# Mutating a nanobody against GlnK2

The target is the nitrogen regulatory protein GlnK2 from Halobacteria.

Target sequence: MSDADLPNDGGIKLVMAIIRPDKLADVKTALAEVGAPSLTVTNVSGRGSQPAKKSQWRGEEYTVDLHQKVKVECVVADTPAEDVADAIADAAHTGEKGDGKIFILPVENAIQVRTGKTGRDAV

Starting nanobody, numbered sequentially along the chain: QVKLEESGGGLVQAGGSLRLSCAASGSTFRFSIMGWFRQAPGKEREFVADIRRYLGRAYYADSVKGRFTIYRDNYKNTVYLQMNSLKPEDTAVYYCNAKRTLYSPEYWGQGTQVTVSS

Backbone model:
Amino acid sequence: MSDADLPNDGGIKLVMAIIRPDKLADVKTALAEVGAPSLTVTNVSGRGSQPAKKSQWRGEEYTVDLHQKVKVECVVADTPAEDVADAIADAAHTGEKGDGKIFILPVENAIQVRTGKTGRDAV
Amino acid sequence: QVKLEESGGGLVQAGGSLRLSCAASGSTFRFSIMGWFRQAPGKEREFVADIRRYLGRAYYADSVKGRFTIYRDNYKNTVYLQMNSLKPEDTAVYYCNAKRTLYSPEYWGQGTQVTVSS
Repeated sequence: MSDADLPNDGGIKLVMAIIRPDKLADVKTALAEVGAPSLTVTNVSGRGSQPAKKSQWRGEEYTVDLHQKVKVECVVADTPAEDVADAIADAAHTGEKGDGKIFILPVENAIQVRTGKTGRDAV
Repeated sequence: QVKLEESGGGLVQAGGSLRLSCAASGSTFRFSIMGWFRQAPGKEREFVADIRRYLGRAYYADSVKGRFTIYRDNYKNTVYLQMNSLKPEDTAVYYCNAKRTLYSPEYWGQGTQVTVSS
């Protein structure tokens, strides 16, 4: 049995998604359905291809080029990272610029603080 | 109303090939999972293959691995099943299946007959 026969080639992956804030609830539901073991959410600001917004303060127009987003992070071992990423993409999609991006990163190792378990067993 | 329409079934000799198609229409639904099941006479419907929308991760039943290839065209909302090295045991009605998410209600086609003769 080779590591290639295990989910994620026997390794650990981090699925990191930058999504619209109003899609967080749908993404949380999709992650529960796909069996994601943990979820971390961080409020972030970013700039991509989304058009700069024109806003007003005291009647004066100004340009906003950073947009509020939510970062969702899932570390997975037994769930294929590609299935997690597809589920997030589907749930977060609107079709408009600013939908965000999803990255799959390798995780070299993991430690469960309570037990001292390491590697896949720590996830 | 979502409609799944299969085509490409028929009669083929053992060792031959067929390509099934299933087009989704009637809605702007984006299906996370599209795939195929089959049912031989007197047997339960069984999973054949499915494929994910974005990264294209595909899953196959053990009985068809290496002989069947699933792929999809998201622009056309169409999933395909290329069936090579067909065996009489592959004879069944093949049903298209689509889901918006893993746990959402499934949509089913009416089925297309595949008959593999000796």

Every structure and binding outcome here comes from prediction, and none has been measured.

## Trial 1: L55→Y

The binder's L55, in CDR2, rests against target E82 and makes a backbone hydrogen bond to D86. How does the L55→Y variant bind compared with the starting design?

Prediction: It binds far more weakly. The variant has no reliable docked position, so its contacts cannot be read. A long, rigid ring may not fit where leucine lies against the target helix.

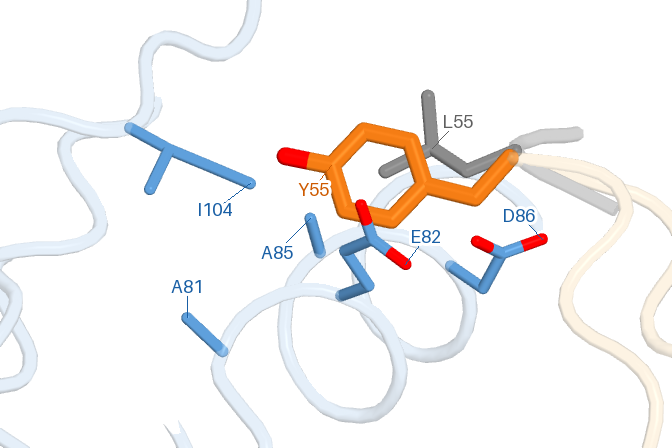
L55→Y is overlaid on the earlier pose near target E82 and D86, with the old side chain gray, the new one orange and target residues blue. Throughout, dashed lines are the polar contacts of just the one model drawn; the text counts only contacts that most of the models share.

## Trial 2: Y103→R

The binder's Y103, in CDR3, lies against target E33 and hydrogen-bonds to its backbone. Is Y103→R likely to harm binding?

Prediction: No, it is likely neutral. Arginine keeps both interactions and adds target T29, while binder L102 also reaches E33. No salt bridge forms, so the new charge seems to add little. Tyrosine stays.

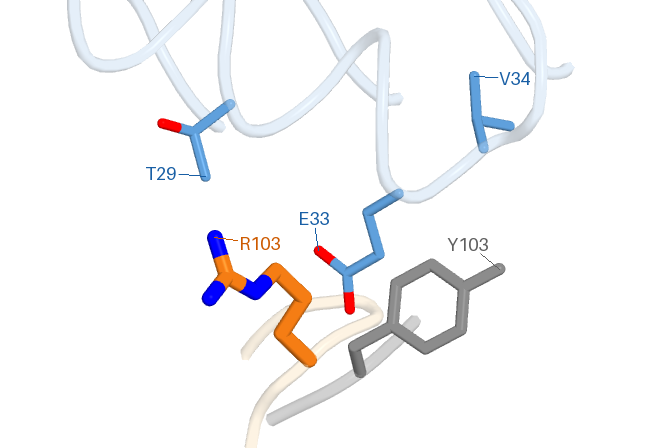
Y103→R is shown with target T29, E33 and V34.

## Trial 3: Y54→H

The binder's Y54, in CDR2, covers target D86, A89 and D90, with a backbone hydrogen bond to D86. Does Y54→H leave the nanobody binding better or worse than the best design so far?

Prediction: Much worse, and the variant cannot be placed with confidence. Histidine's smaller, more polar ring probably covers this stretch of helix too poorly.

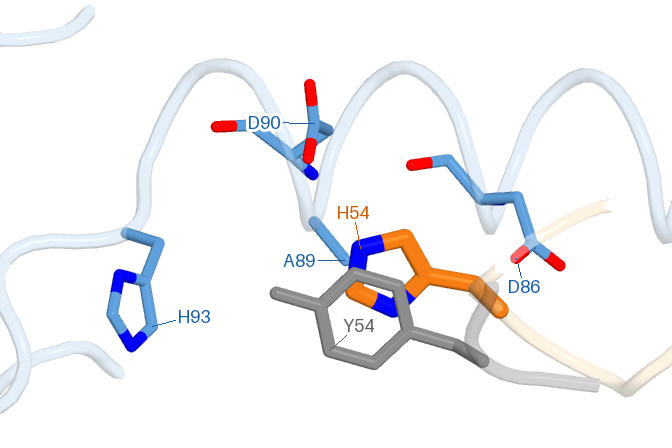
Y54→H is overlaid on the earlier pose beside target D86, A89, D90 and H93.

## Trial 4: R57→L

The binder's R57, in CDR2, touches target P80 and forms a salt bridge with E82. How does the R57→L variant compare with the best design so far?

Prediction: It binds far more weakly, with no dependable pose. Leucine is shorter and uncharged, and losing the salt bridge on this acidic surface is the likely cost.

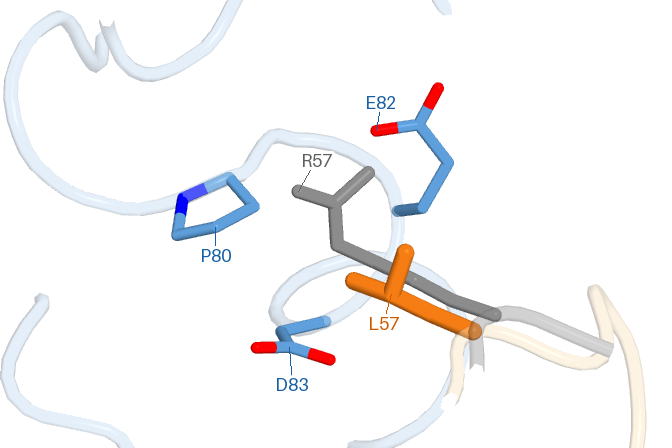
R57→L is shown with target P80, E82 and D83.

## Trial 5: S32→G/Y54→T/L55→A/L102→I

The binder's S32, in CDR1, only grazes target D90. Y54 covers D86, A89 and D90, L55 sits against E82, and L102 in CDR3 contacts V34. Are these mutations together likely to harm binding?

Prediction: Yes, severely, and no convincing complex emerges. Shrinking both Y54 and L55 plausibly strips away much of CDR2's contact surface, but the loss cannot be assigned to any one mutation.

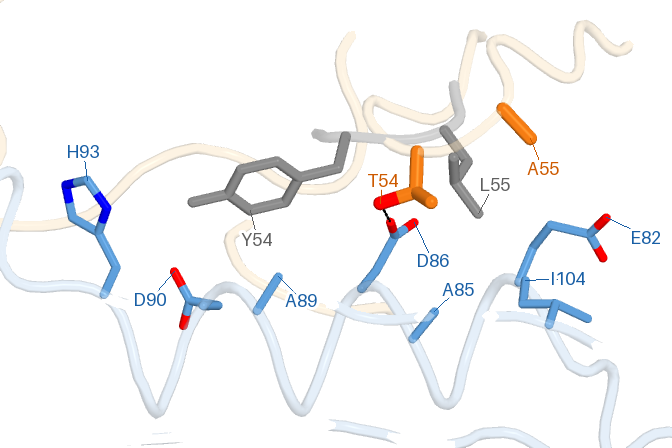
Y54→T and L55→A are shown with target E82, D86, A89 and D90.

## Trial 6: R30→A

The binder's R30, in CDR1, forms a salt bridge with target D90 and both touches and hydrogen-bonds to H93. With R30→A, does the nanobody hold the target better or worse than the best design so far?

Prediction: Neither; binding looks about equal. Alanine makes no lasting contact, but binder R53 picks up a salt bridge with D90, which may compensate. The starting design remains the best so far.

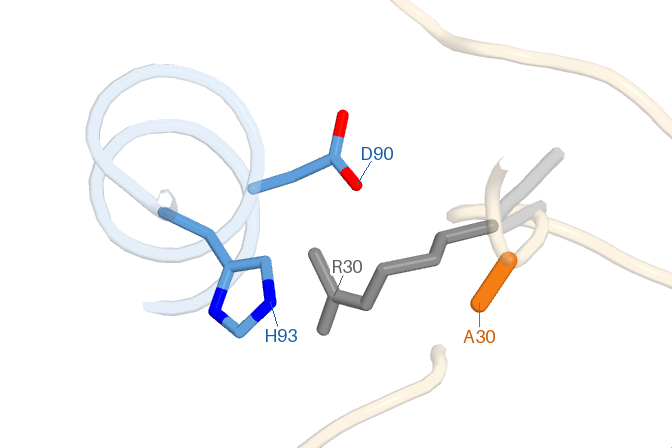
R30→A is shown with target D90 and H93.

## Trial 7: Y54→W

The binder's Y54 spans target D86, A89 and D90 and hydrogen-bonds to D86 through the backbone. How does the Y54→W variant bind compared with the best design so far?

Prediction: It binds more tightly, and W54 is carried forward. Tryptophan keeps those contacts, extends to target H93 and hydrogen-bonds to D90. Binder R30 lets go of H93, while R53 gains a salt bridge with D90. Together with the histidine result, this suggests that the site rewards a broad aromatic surface.

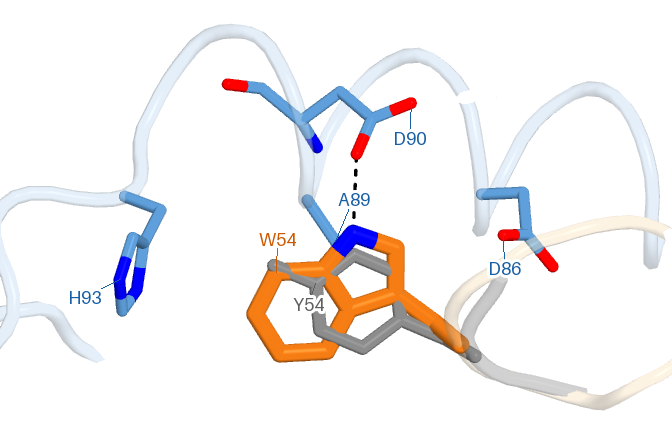
Y54→W is shown with target D86, A89, D90 and H93.

## Trial 8: T101→R

The binder's T101, in CDR3, initially hydrogen-bonds to target E33 but has no persistent contact in the W54 design. Is T101→R likely to be harmful?

Prediction: No, it is likely neutral. Arginine only brushes E33 and forms no salt bridge in this setting, which may explain the lack of gain. The mutation is set aside.

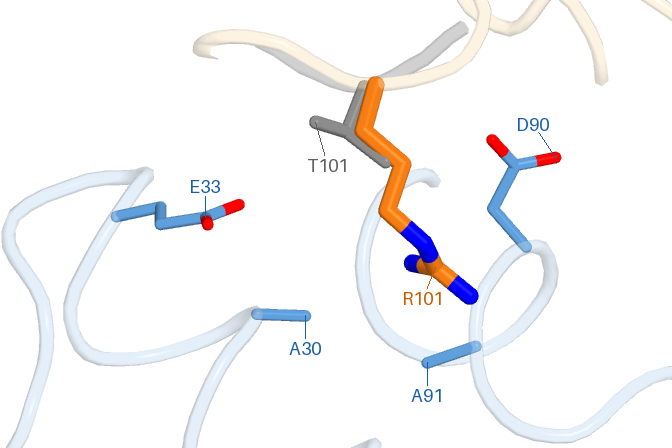
T101→R is shown with target A30, E33, D90 and A91.

## Trial 9: F29→E

The binder's F29, in CDR1, has no regular contact with the target. Does F29→E leave the nanobody binding its target better or worse?

Prediction: Neither; binding looks much the same. Glutamate also stays clear of the target, which probably explains why so different a side chain is tolerated. The best design so far is unchanged.

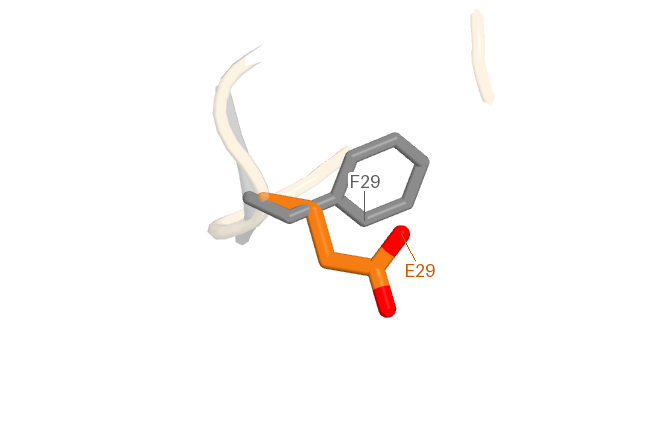
F29→E is shown, with no target residue close enough to draw.

## Trial 10: R53→H

The binder's R53, in CDR2, now forms a salt bridge with target D90. How does the R53→H variant compare with the best design so far?

Prediction: It binds more weakly. Histidine loses the salt bridge and just skims D86, although binder R30 regains contact with H93. A shorter, mostly neutral side chain probably suits these aspartates less well.

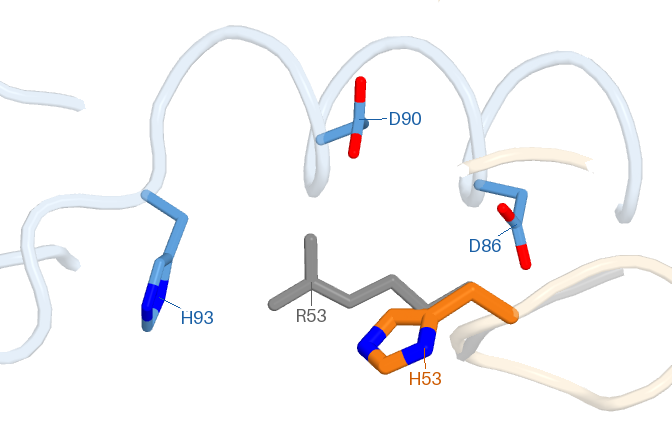
R53→H is shown with target D86, D90 and H93.

## Trial 11: Y103→R

In the W54 design, the binder's Y103 still leans on target E33. Is Y103→R likely to harm binding in this background?

Prediction: No, it is likely neutral. Arginine lies against E33 much as tyrosine does, again without a salt bridge. The two seem interchangeable here, and the mutation is not kept.

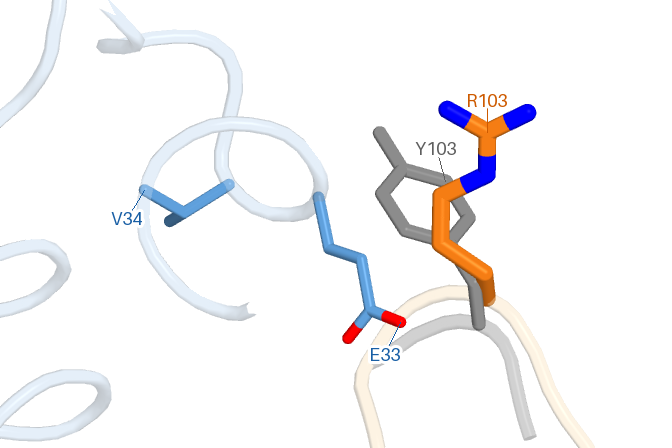
Y103→R is shown with target E33 and V34.

## Trial 12: F29→E/T101→R/L102→M/P105→E

Of these binder residues, only L102 holds a steady contact, against target E33 and V34. F29 in CDR1 and T101 and P105 in CDR3 have none. Does the combination bind the target better or worse than the best design so far?

Prediction: Better, and all four mutations are carried forward. R101 lies against target A87 and forms a salt bridge with D90, while M102 contacts D26 and A91. Neither new glutamate engages the target. Binder W54 no longer packs against D90, and Y103 leaves E33.

CDR3 appears to settle differently. Since F29→E and T101→R are each predicted to be neutral alone, M102 or E105 may help arginine find its partner, but no single mutation can take the credit.

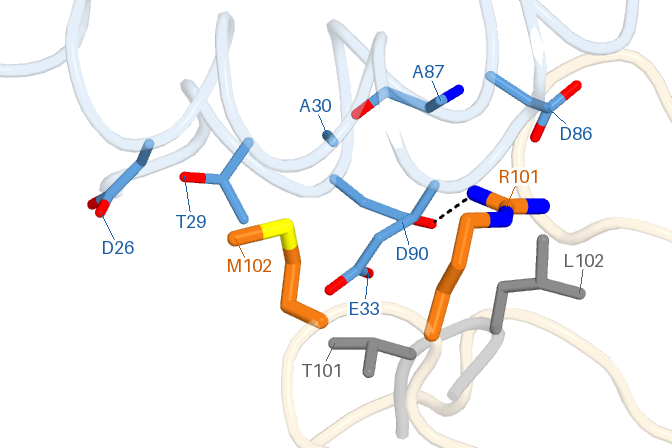
L102→M and T101→R are shown near target D26, E33, A87 and D90, with the old binder overlaid on the new pose.

## Trial 13: S32→R/R53→K/R57→E/Y59→F

The binder's S32 now hydrogen-bonds to target D90, and R53 forms a salt bridge with it. R57 touches P80 and pairs with D83, while Y59 in CDR2 contacts and hydrogen-bonds to D83. How does this variant compare with the best design so far?

Prediction: It binds far more weakly, and its placement is uncertain. Glutamate at 57 would face like charges, phenylalanine lacks the hydroxyl for D83, and arginine at 32 could crowd the interface. These possibilities, and any effect of lysine at 53, cannot be separated.

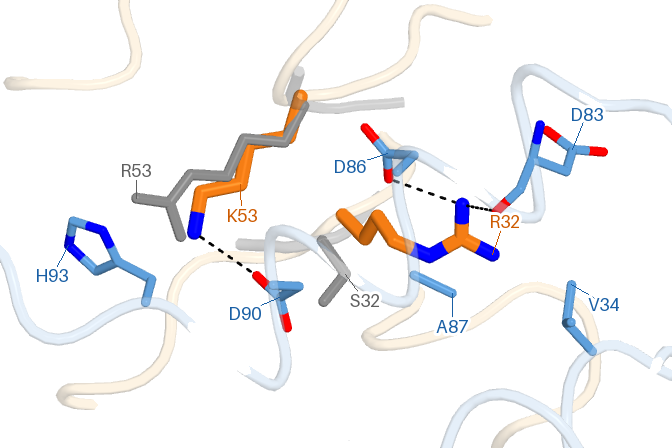
S32→R and R53→K are shown with target D83, D86, A87 and D90.

## Trial 14: Y103→S

With the remodelled CDR3, the binder's Y103 has no sustained target contact. Is Y103→S likely to harm binding?

Prediction: No, it is likely beneficial, and S103 is carried forward. Serine makes no steady contact either. Binder R101 now also packs against target D90, while R53 loses its salt bridge there. The contacts do not clearly explain the gain, though removing an unused ring may let the loop sit more comfortably.

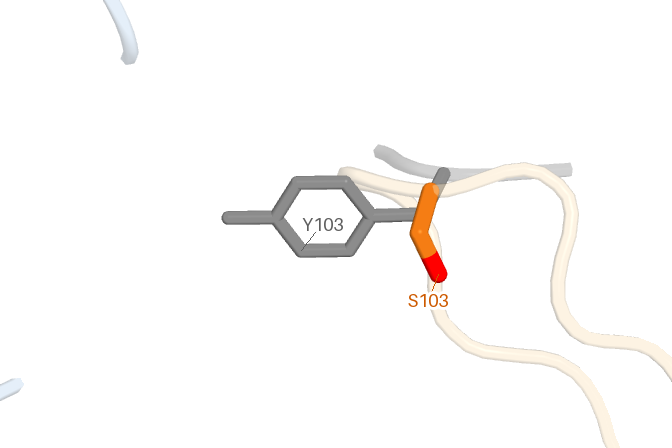
Y103→S is shown, with no target residue near enough to draw.

## Trial 15: R52→H

The binder's R52, in CDR2, forms a salt bridge with target D83 and lies against D86. Does R52→H leave the nanobody binding better or worse than the best design so far?

Prediction: Far worse, with no trustworthy binding position. Histidine probably has neither the reach nor the dependable positive charge to serve these aspartates.

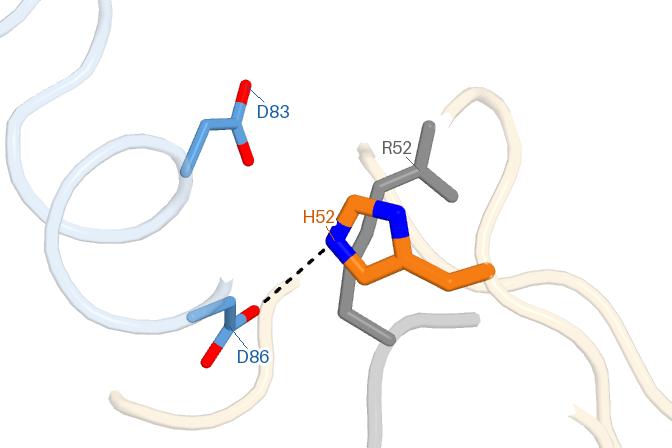
R52→H is shown with target D83 and D86.

## Trial 16: R101→K

The binder's R101 now forms salt bridges with target E33 and D90 and rests against A87 and D90. How does the R101→K variant compare with the best design so far?

Prediction: It binds more weakly, so arginine stays. Lysine holds no steady contact. Binder R53 and W54 regain interactions with D90, but R57 slips off E82 and M102 off A91. Charge alone seems insufficient: arginine's longer reach and broad guanidinium group may be needed to span both acids.

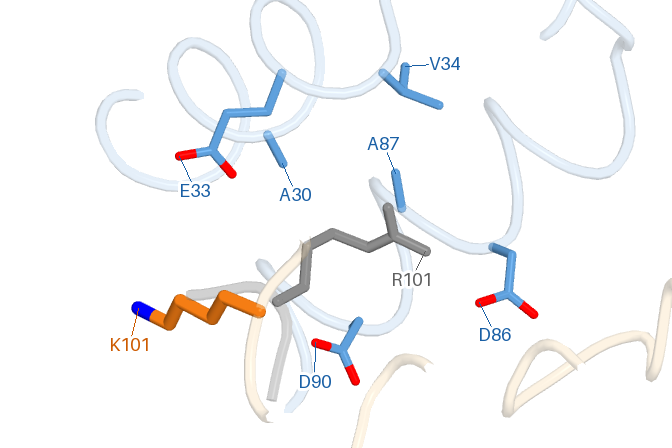
R101→K is shown with target E33, A87 and D90.

## The final design

The best design overall comes from trial 14 and carries F29→E/Y54→W/T101→R/L102→M/Y103→S/P105→E. It is predicted to bind far better than the starting nanobody, with a confidently modelled interface.

Final sequence: QVKLEESGGGLVQAGGSLRLSCAASGSTERFSIMGWFRQAPGKEREFVADIRRWLGRAYYADSVKGRFTIYRDNYKNTVYLQMNSLKPEDTAVYYCNAKRRMSSEEYWGQGTQVTVSS

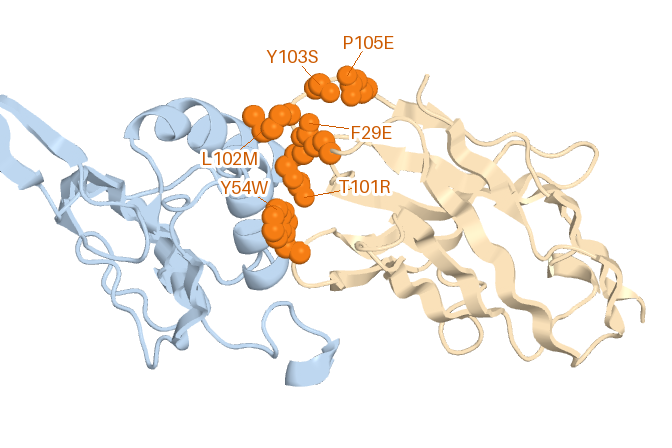
The final complex is shown with the target pale blue, the binder pale orange and the side chains that differ from the start as orange spheres.

## What GlnK2 wants from a binder

The predictions favor arginines and close packing along the acidic helix bearing target E82, D83, D86 and D90. CDR2 carries most of this interface. Binder R52 and R57 pair with D83, Y59 hydrogen-bonds to it, and R53 is preferred over histidine. Position 54 does best with tryptophan, spanning target D86, A89 and H93, and position 55 favors leucine over tyrosine against E82. In CDR1, S32 adds a hydrogen bond to D90.

In CDR3, the predictions favor arginine at 101, provided the surrounding loop lets it reach target D90 and E33. It is accompanied by M102, whose own contribution is not isolated, and a small serine at 103. Binder positions 29 and 30 appear tolerant.

The changes to avoid, by these predictions, are histidine at 52, 53 or 54, tyrosine at 55, loss of the positive charge at 57 and lysine at 101.